Substitutions in a nanobody designed against a bacterial ABC transporter ATP-binding protein

The target is a bacterial ABC transporter ATP-binding protein, with the sequence: MSSIVFENVSRVFQRNGEDLLTLDGISLDIHDKEFVAVVGPSGCGKTTCLRMAAGLEFPSSGAVSVAGKEVKRPGPERAVVFQQFALFPWKTVWENIDFGLRSKGLAQGERRDIIEKYLRLMNLTGCETAYPHQLSGGMQQRVAIARAYALNPGVLLMDEPFGALDAQTRVVMQEELVRLARLSPRTVMFITHAVEESVYLADRVVIMTSRPGRVKEIIDIKPVREAHHWDQYNKIEDVMDLESFVHLRTHIWKSLREEHAGREH

The starting binder is a nanobody (VHH), with the sequence: QVQLQESGGGLVQAGGSLRLSCAASGIISDALFMAWYRQTPGKQRERIAIIFRNGATNYVDSVKGRFTISRDDAKNTMYLQMNSLIPEDTAVYYCNLNLRINDEQQKFWGRGTQVTVSS

The site centres on target strands bearing Ser10, Val12, Asp19, Leu20 and Leu21, flanked by loop residues Ser60, Ser61, Pro212 and Arg214. All three binder CDR loops make contact, and framework residues Tyr37 and Arg47 engage target Asp19. Numbering is sequential along each chain and follows no antibody scheme. All structures and binding outcomes here are computational predictions, not experimental measurements.

For the F52Q/Q105F variant, predicted affinity declines sharply from the start. Binder Phe52 originally lies against target Ser10, Val12, Leu21, Ser60 and Ser61, while binder Gln105 touches target Leu20 and Leu21 and hydrogen-bonds to the latter's backbone. The variant cannot be placed reliably, and neither substitution can be blamed alone. The starting design remains the running best.

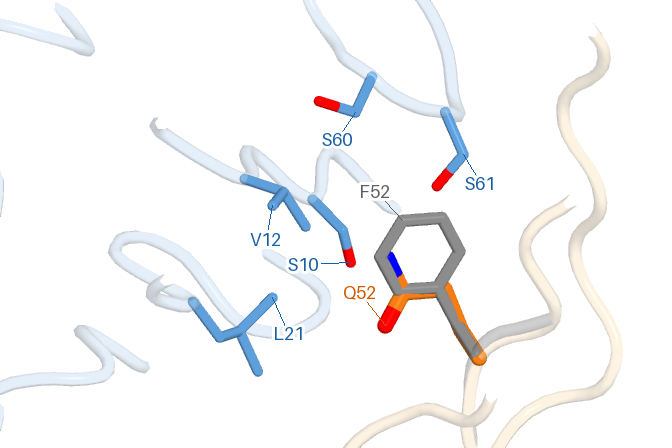
F52Q is overlaid on the earlier pose near target Val12, Leu21 and Ser60, with the old side chain gray, the new one orange and target residues blue. These views use one predicted model apiece and draw its polar contacts as dashes; the text goes by what most predictions agree on, which may be fewer bonds.

With R100L/N102D installed, the nanobody is predicted to be a superior binder. Binder Arg100 hydrogen-bonds to target Ser210 and rests on Pro212, but sits near the target's positively charged Arg214 and Arg263. Leucine keeps the proline contact without the charge, so relief of repulsion may outweigh the lost bond. Binder residue 102 makes no consistent contact in either form, although its contribution cannot be separated. Both substitutions are carried forward.

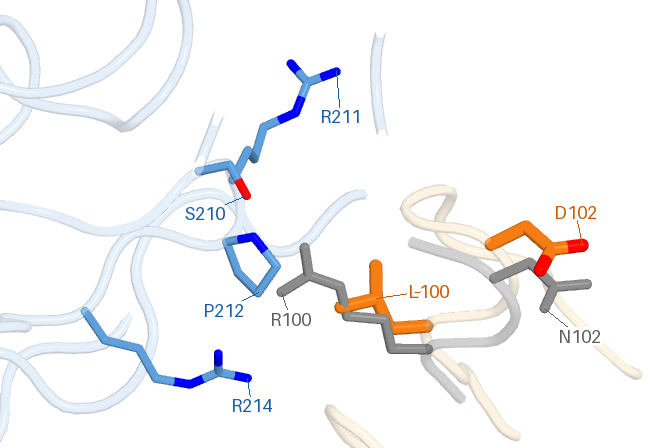
R100L/N102D is shown with target Ser210, Arg211, Pro212 and Arg214.

With F52W in place, modelled binding falls steeply. Binder Phe52 fits against target Ser10, Val12, Leu21 and Ser61, whereas the tryptophan variant has no dependable pose. Aromatic character alone seems insufficient, perhaps because the larger ring does not fit.

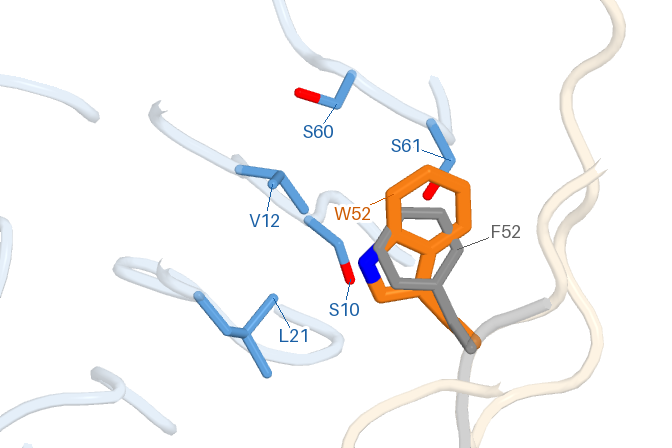
F52W is shown with target Ser10, Val12, Leu21, Ser60 and Ser61.

The binder is changed by F33L, with no net effect on predicted binding. In CDR1, Phe33 touches target Asp19 and Leu21, and leucine retains only the Leu21 contact. That hydrophobic contact appears sufficient here, but the running best keeps phenylalanine.

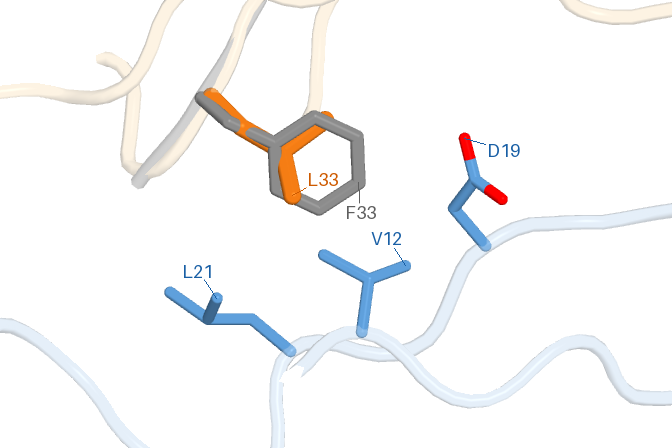
F33L is shown with target Val12, Asp19 and Leu21.

Computed binding after R53Y deteriorates greatly. Binder Arg53, in CDR2, lies near target Arg214, so removing its charge might seem helpful, yet the variant has no well-defined position on the target. The contacts at this step do not explain the loss.

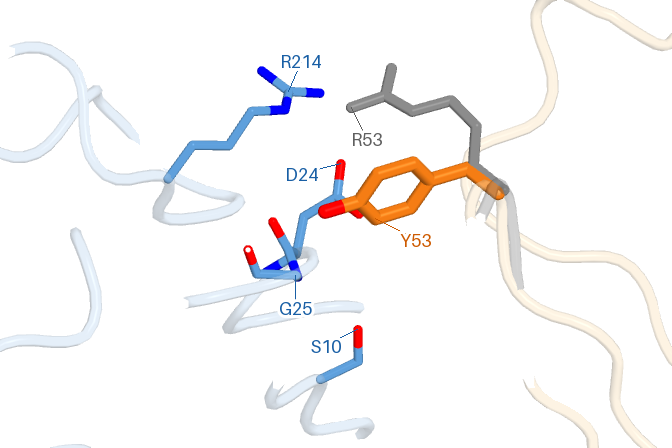
R53Y is overlaid on the earlier pose near target Ser10, Asp24, Gly25 and Arg214.

For the Q105M variant, expected affinity declines sharply. Binder Gln105, in CDR3, lies along target Leu20 and Leu21 and hydrogen-bonds to the Leu21 backbone. Methionine has a similar length but no amide, and yields no reliable complex, suggesting that polar contact with this strand matters.

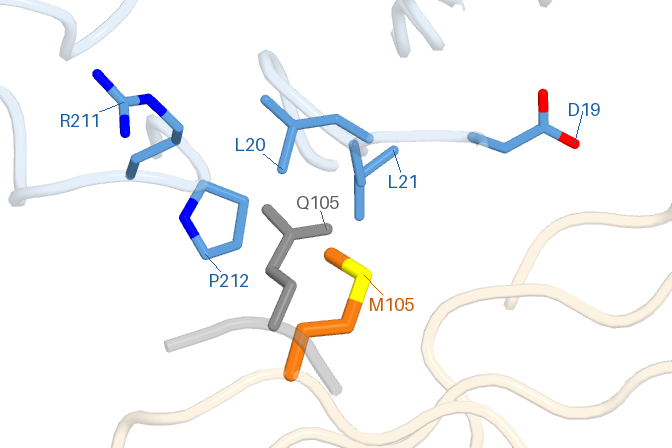
Q105M is shown with target Asp19, Leu20, Leu21 and Pro212.

With K107S installed, the design is predicted to bind better. Binder Lys107, in CDR3, touches target Glu18 and Asp19 and bonds to the Asp19 backbone, while serine only grazes Glu18. Elsewhere, binder Ile50 gains contact with target Val12, and binder Gln105 trades packing against target Leu21 for a hydrogen bond to the Asp19 backbone. The shorter side chain may let neighbouring residues settle more favorably. K107S joins the running best.

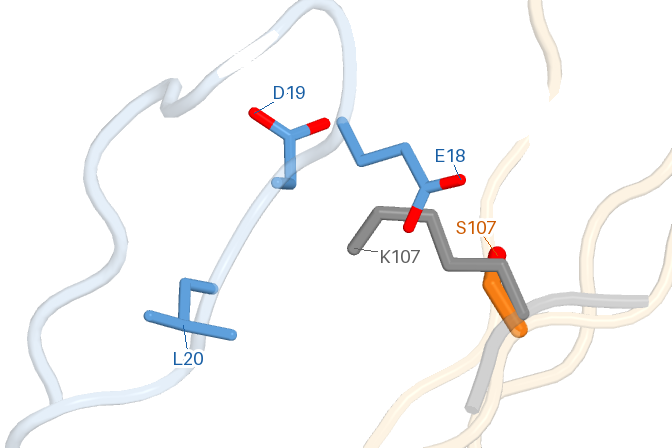
K107S is shown with target Glu18, Asp19 and Leu20.

With L100Y in place, predicted binding falls. Like binder Leu100, tyrosine rests on target Pro212, and it adds a hydrogen bond to the backbone of target Arg211. These contacts do not account for the decline, though accommodating the larger ring may carry a cost.

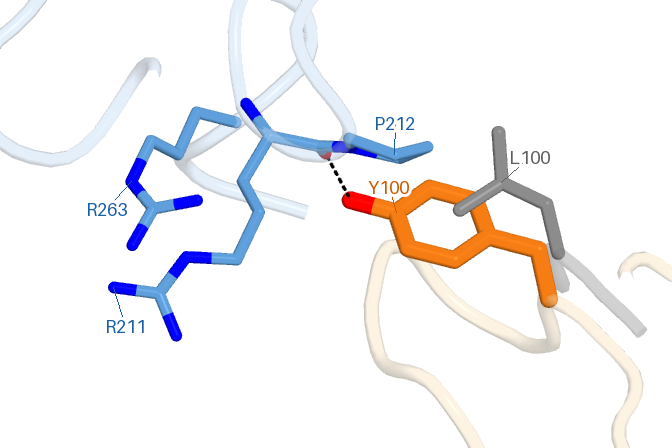
L100Y is shown with target Arg211, Pro212 and Arg263.

The binder is changed by L32T, and a large impairment of modelled binding follows. Both side chains at this CDR1 position touch target Leu21, and binder Trp109 gains contact with target Glu18. No contact is lost, but the shorter, more polar threonine probably covers the target leucine less well.

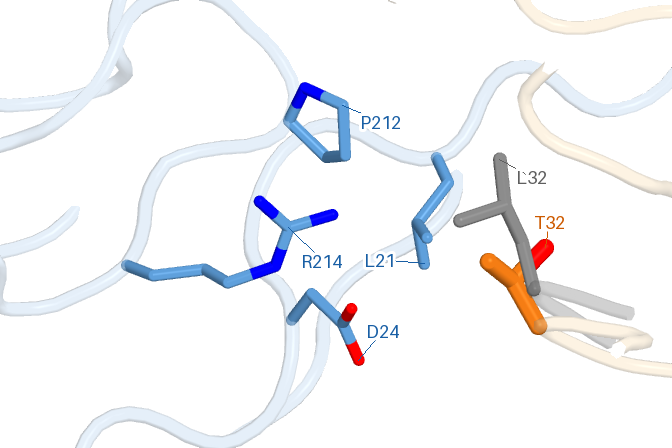
L32T is shown with target Leu21, Asp24, Pro212 and Arg214.

Predicted binding after F33M/F52N deteriorates severely. The two binder phenylalanines share target Val12 and Leu21, and without them no trustworthy pose emerges. Stripping both rings from this hydrophobic patch is a plausible cause, although their separate effects are unresolved.

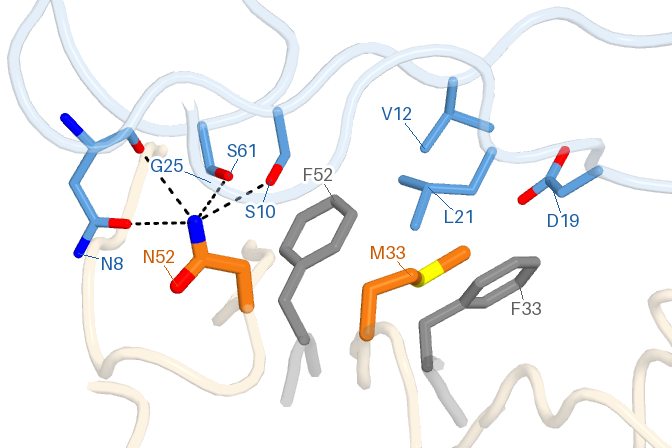
F33M/F52N is shown with target Ser10, Val12, Asp19, Leu21 and Ser61.

For the R53D variant, computed affinity declines steeply. In the current running best, binder Arg53 forms a salt bridge with target Asp24 while remaining near target Arg214. Aspartate would turn that attraction into repulsion, which may be why the variant's placement is uncertain. The bridge could also bear on the R53Y result, although it is not evident at that earlier step.

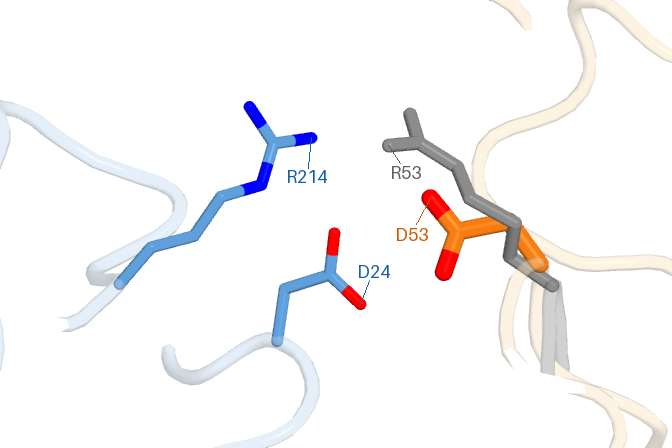
R53D is shown with target Asp24 and Arg214.

With I50K/D103Y installed, the nanobody is expected to be a far inferior binder. Its Ile50, in CDR2, contacts target Val12, and its Asp103, in CDR3, brushes target Gly262 and Arg263. The variant lacks a reliable pose. A charge beside the valine could be costly, as could the added tyrosine bulk, and this step cannot distinguish them.

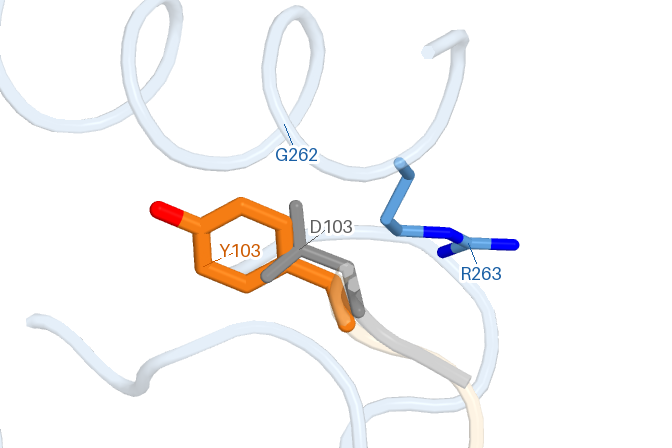
D103Y is overlaid on the earlier pose near target Gly262 and Arg263.

With A56G in place, predicted binding rises. This CDR2 residue only skims target Ser61 in either form. Binder Trp109 gains contact with target Glu18, while binder Arg47 loses packing against target Asp19 but keeps its salt bridge. The same tryptophan contact appears with L32T, so it is no sure explanation, and greater backbone freedom may instead help the loop settle. A56G is carried forward.

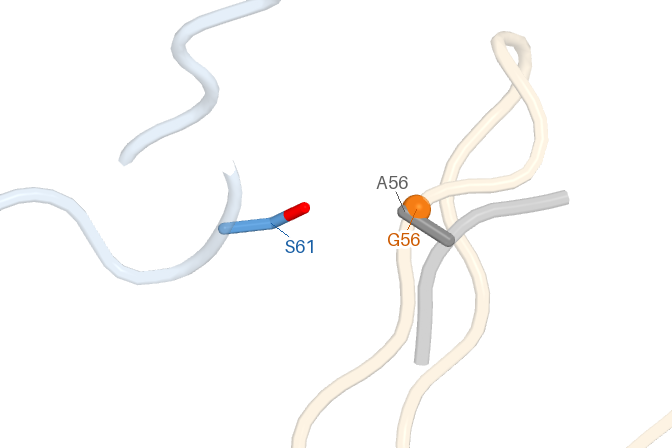
A56G is shown with target Ser61.

The binder is changed by F33N, and predicted binding is severely impaired. Binder Phe33 spans target Val12, Asp19 and Leu21, whereas the asparagine variant cannot be positioned with confidence. Given the earlier tolerance of leucine, the position seems to need hydrophobicity more than a ring.

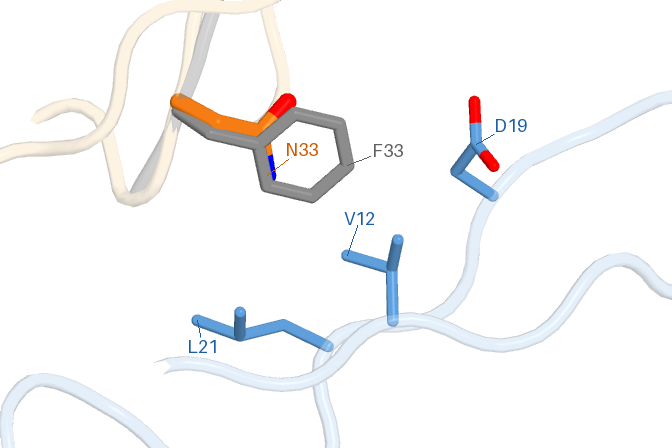
F33N is overlaid on the earlier pose near target Val12, Asp19 and Leu21.

Modelled binding after Q105Y deteriorates greatly. Binder Gln105 now hydrogen-bonds to the target backbone at Asp19 and Leu21 and leans on Leu20. Tyrosine gives no dependable complex, presumably because its rigid ring and hydroxyl cannot reproduce the amide's geometry.

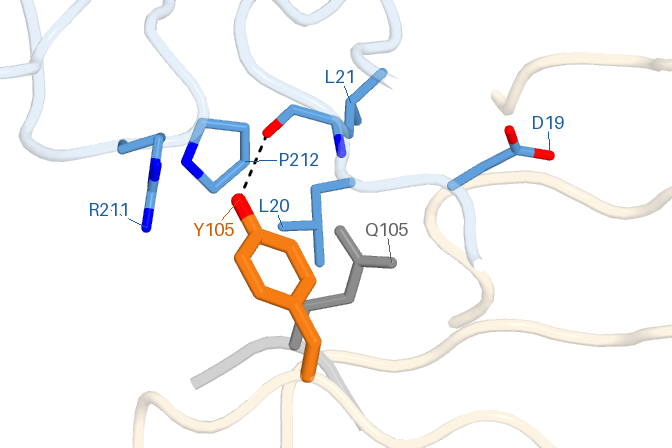
Q105Y is shown with target Asp19, Leu20, Leu21 and Pro212.

For the L32V variant, predicted affinity declines. Valine still touches target Leu21. Binder Tyr37 gains a hydrogen bond to the target's Asp19 backbone, and binder Trp109 loses contact with target Glu18. Valine and threonine are both short and branched near the backbone, so leucine's reach may be what suits this position.

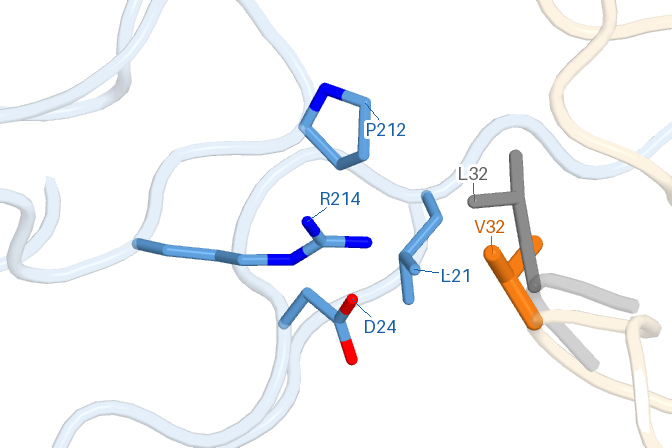
L32V is shown with target Leu21, Asp24, Pro212 and Arg214.

With D103N installed, the design is predicted to be an equivalent binder. Asparagine keeps the aspartate's contact with target Gly262 and adds a hydrogen bond to its backbone. Binder Gln105 regains packing against target Leu21 but loses its bond to the target's Asp19 backbone. These changes may offset one another, and the substitution is not retained.

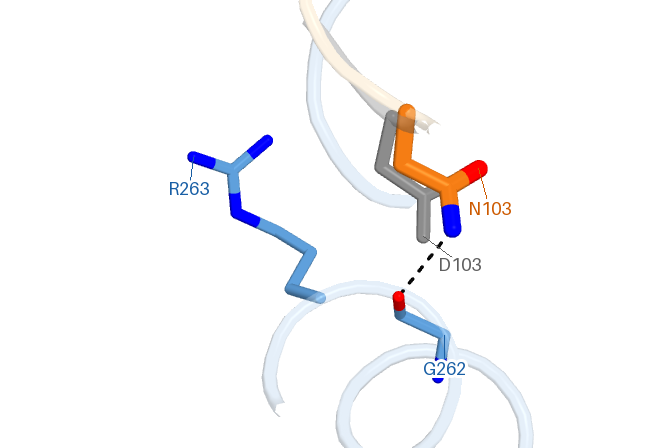
D103N is shown with target Gly262 and Arg263.

The best design overall carries A56G/R100L/N102D/K107S and is predicted to bind far better than the start, with a confidently modelled interface. Its sequence is: QVQLQESGGGLVQAGGSLRLSCAASGIISDALFMAWYRQTPGKQRERIAIIFRNGGTNYVDSVKGRFTISRDDAKNTMYLQMNSLIPEDTAVYYCNLNLLIDDEQQSFWGRGTQVTVSS

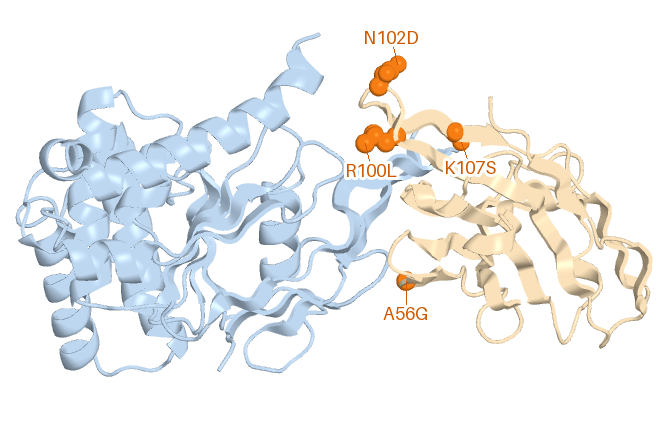
The final complex is shown with the target pale blue, the binder pale orange and side chains that differ from the start as orange spheres.

Against this target, the predictions favor hydrophobic cover of target Val12 and Leu21, supplied by binder Leu32, Phe33, Ile50 and Phe52. Leucine can serve at position 33, but asparagine there, shorter branched residues at 32 and tryptophan at 52 are disfavored. Around this patch, the favored designs keep binder Gln105 bonded to the target strand, where methionine and tyrosine are poor replacements, and binder Arg53 paired with target Asp24, where tyrosine and aspartate fare badly. Binder Tyr37 and Arg47 hold target Asp19, and binder Asn58 holds target Ser60, though these three positions are untested.

At the binder's periphery, the predictions favor leucine at 100, introduced together with aspartate at 102, over arginine or tyrosine beside target Pro212 and its nearby arginines. They also favor small residues at binder positions 56 and 107. An added hydrogen bond at the edge of the site does not by itself improve predicted binding.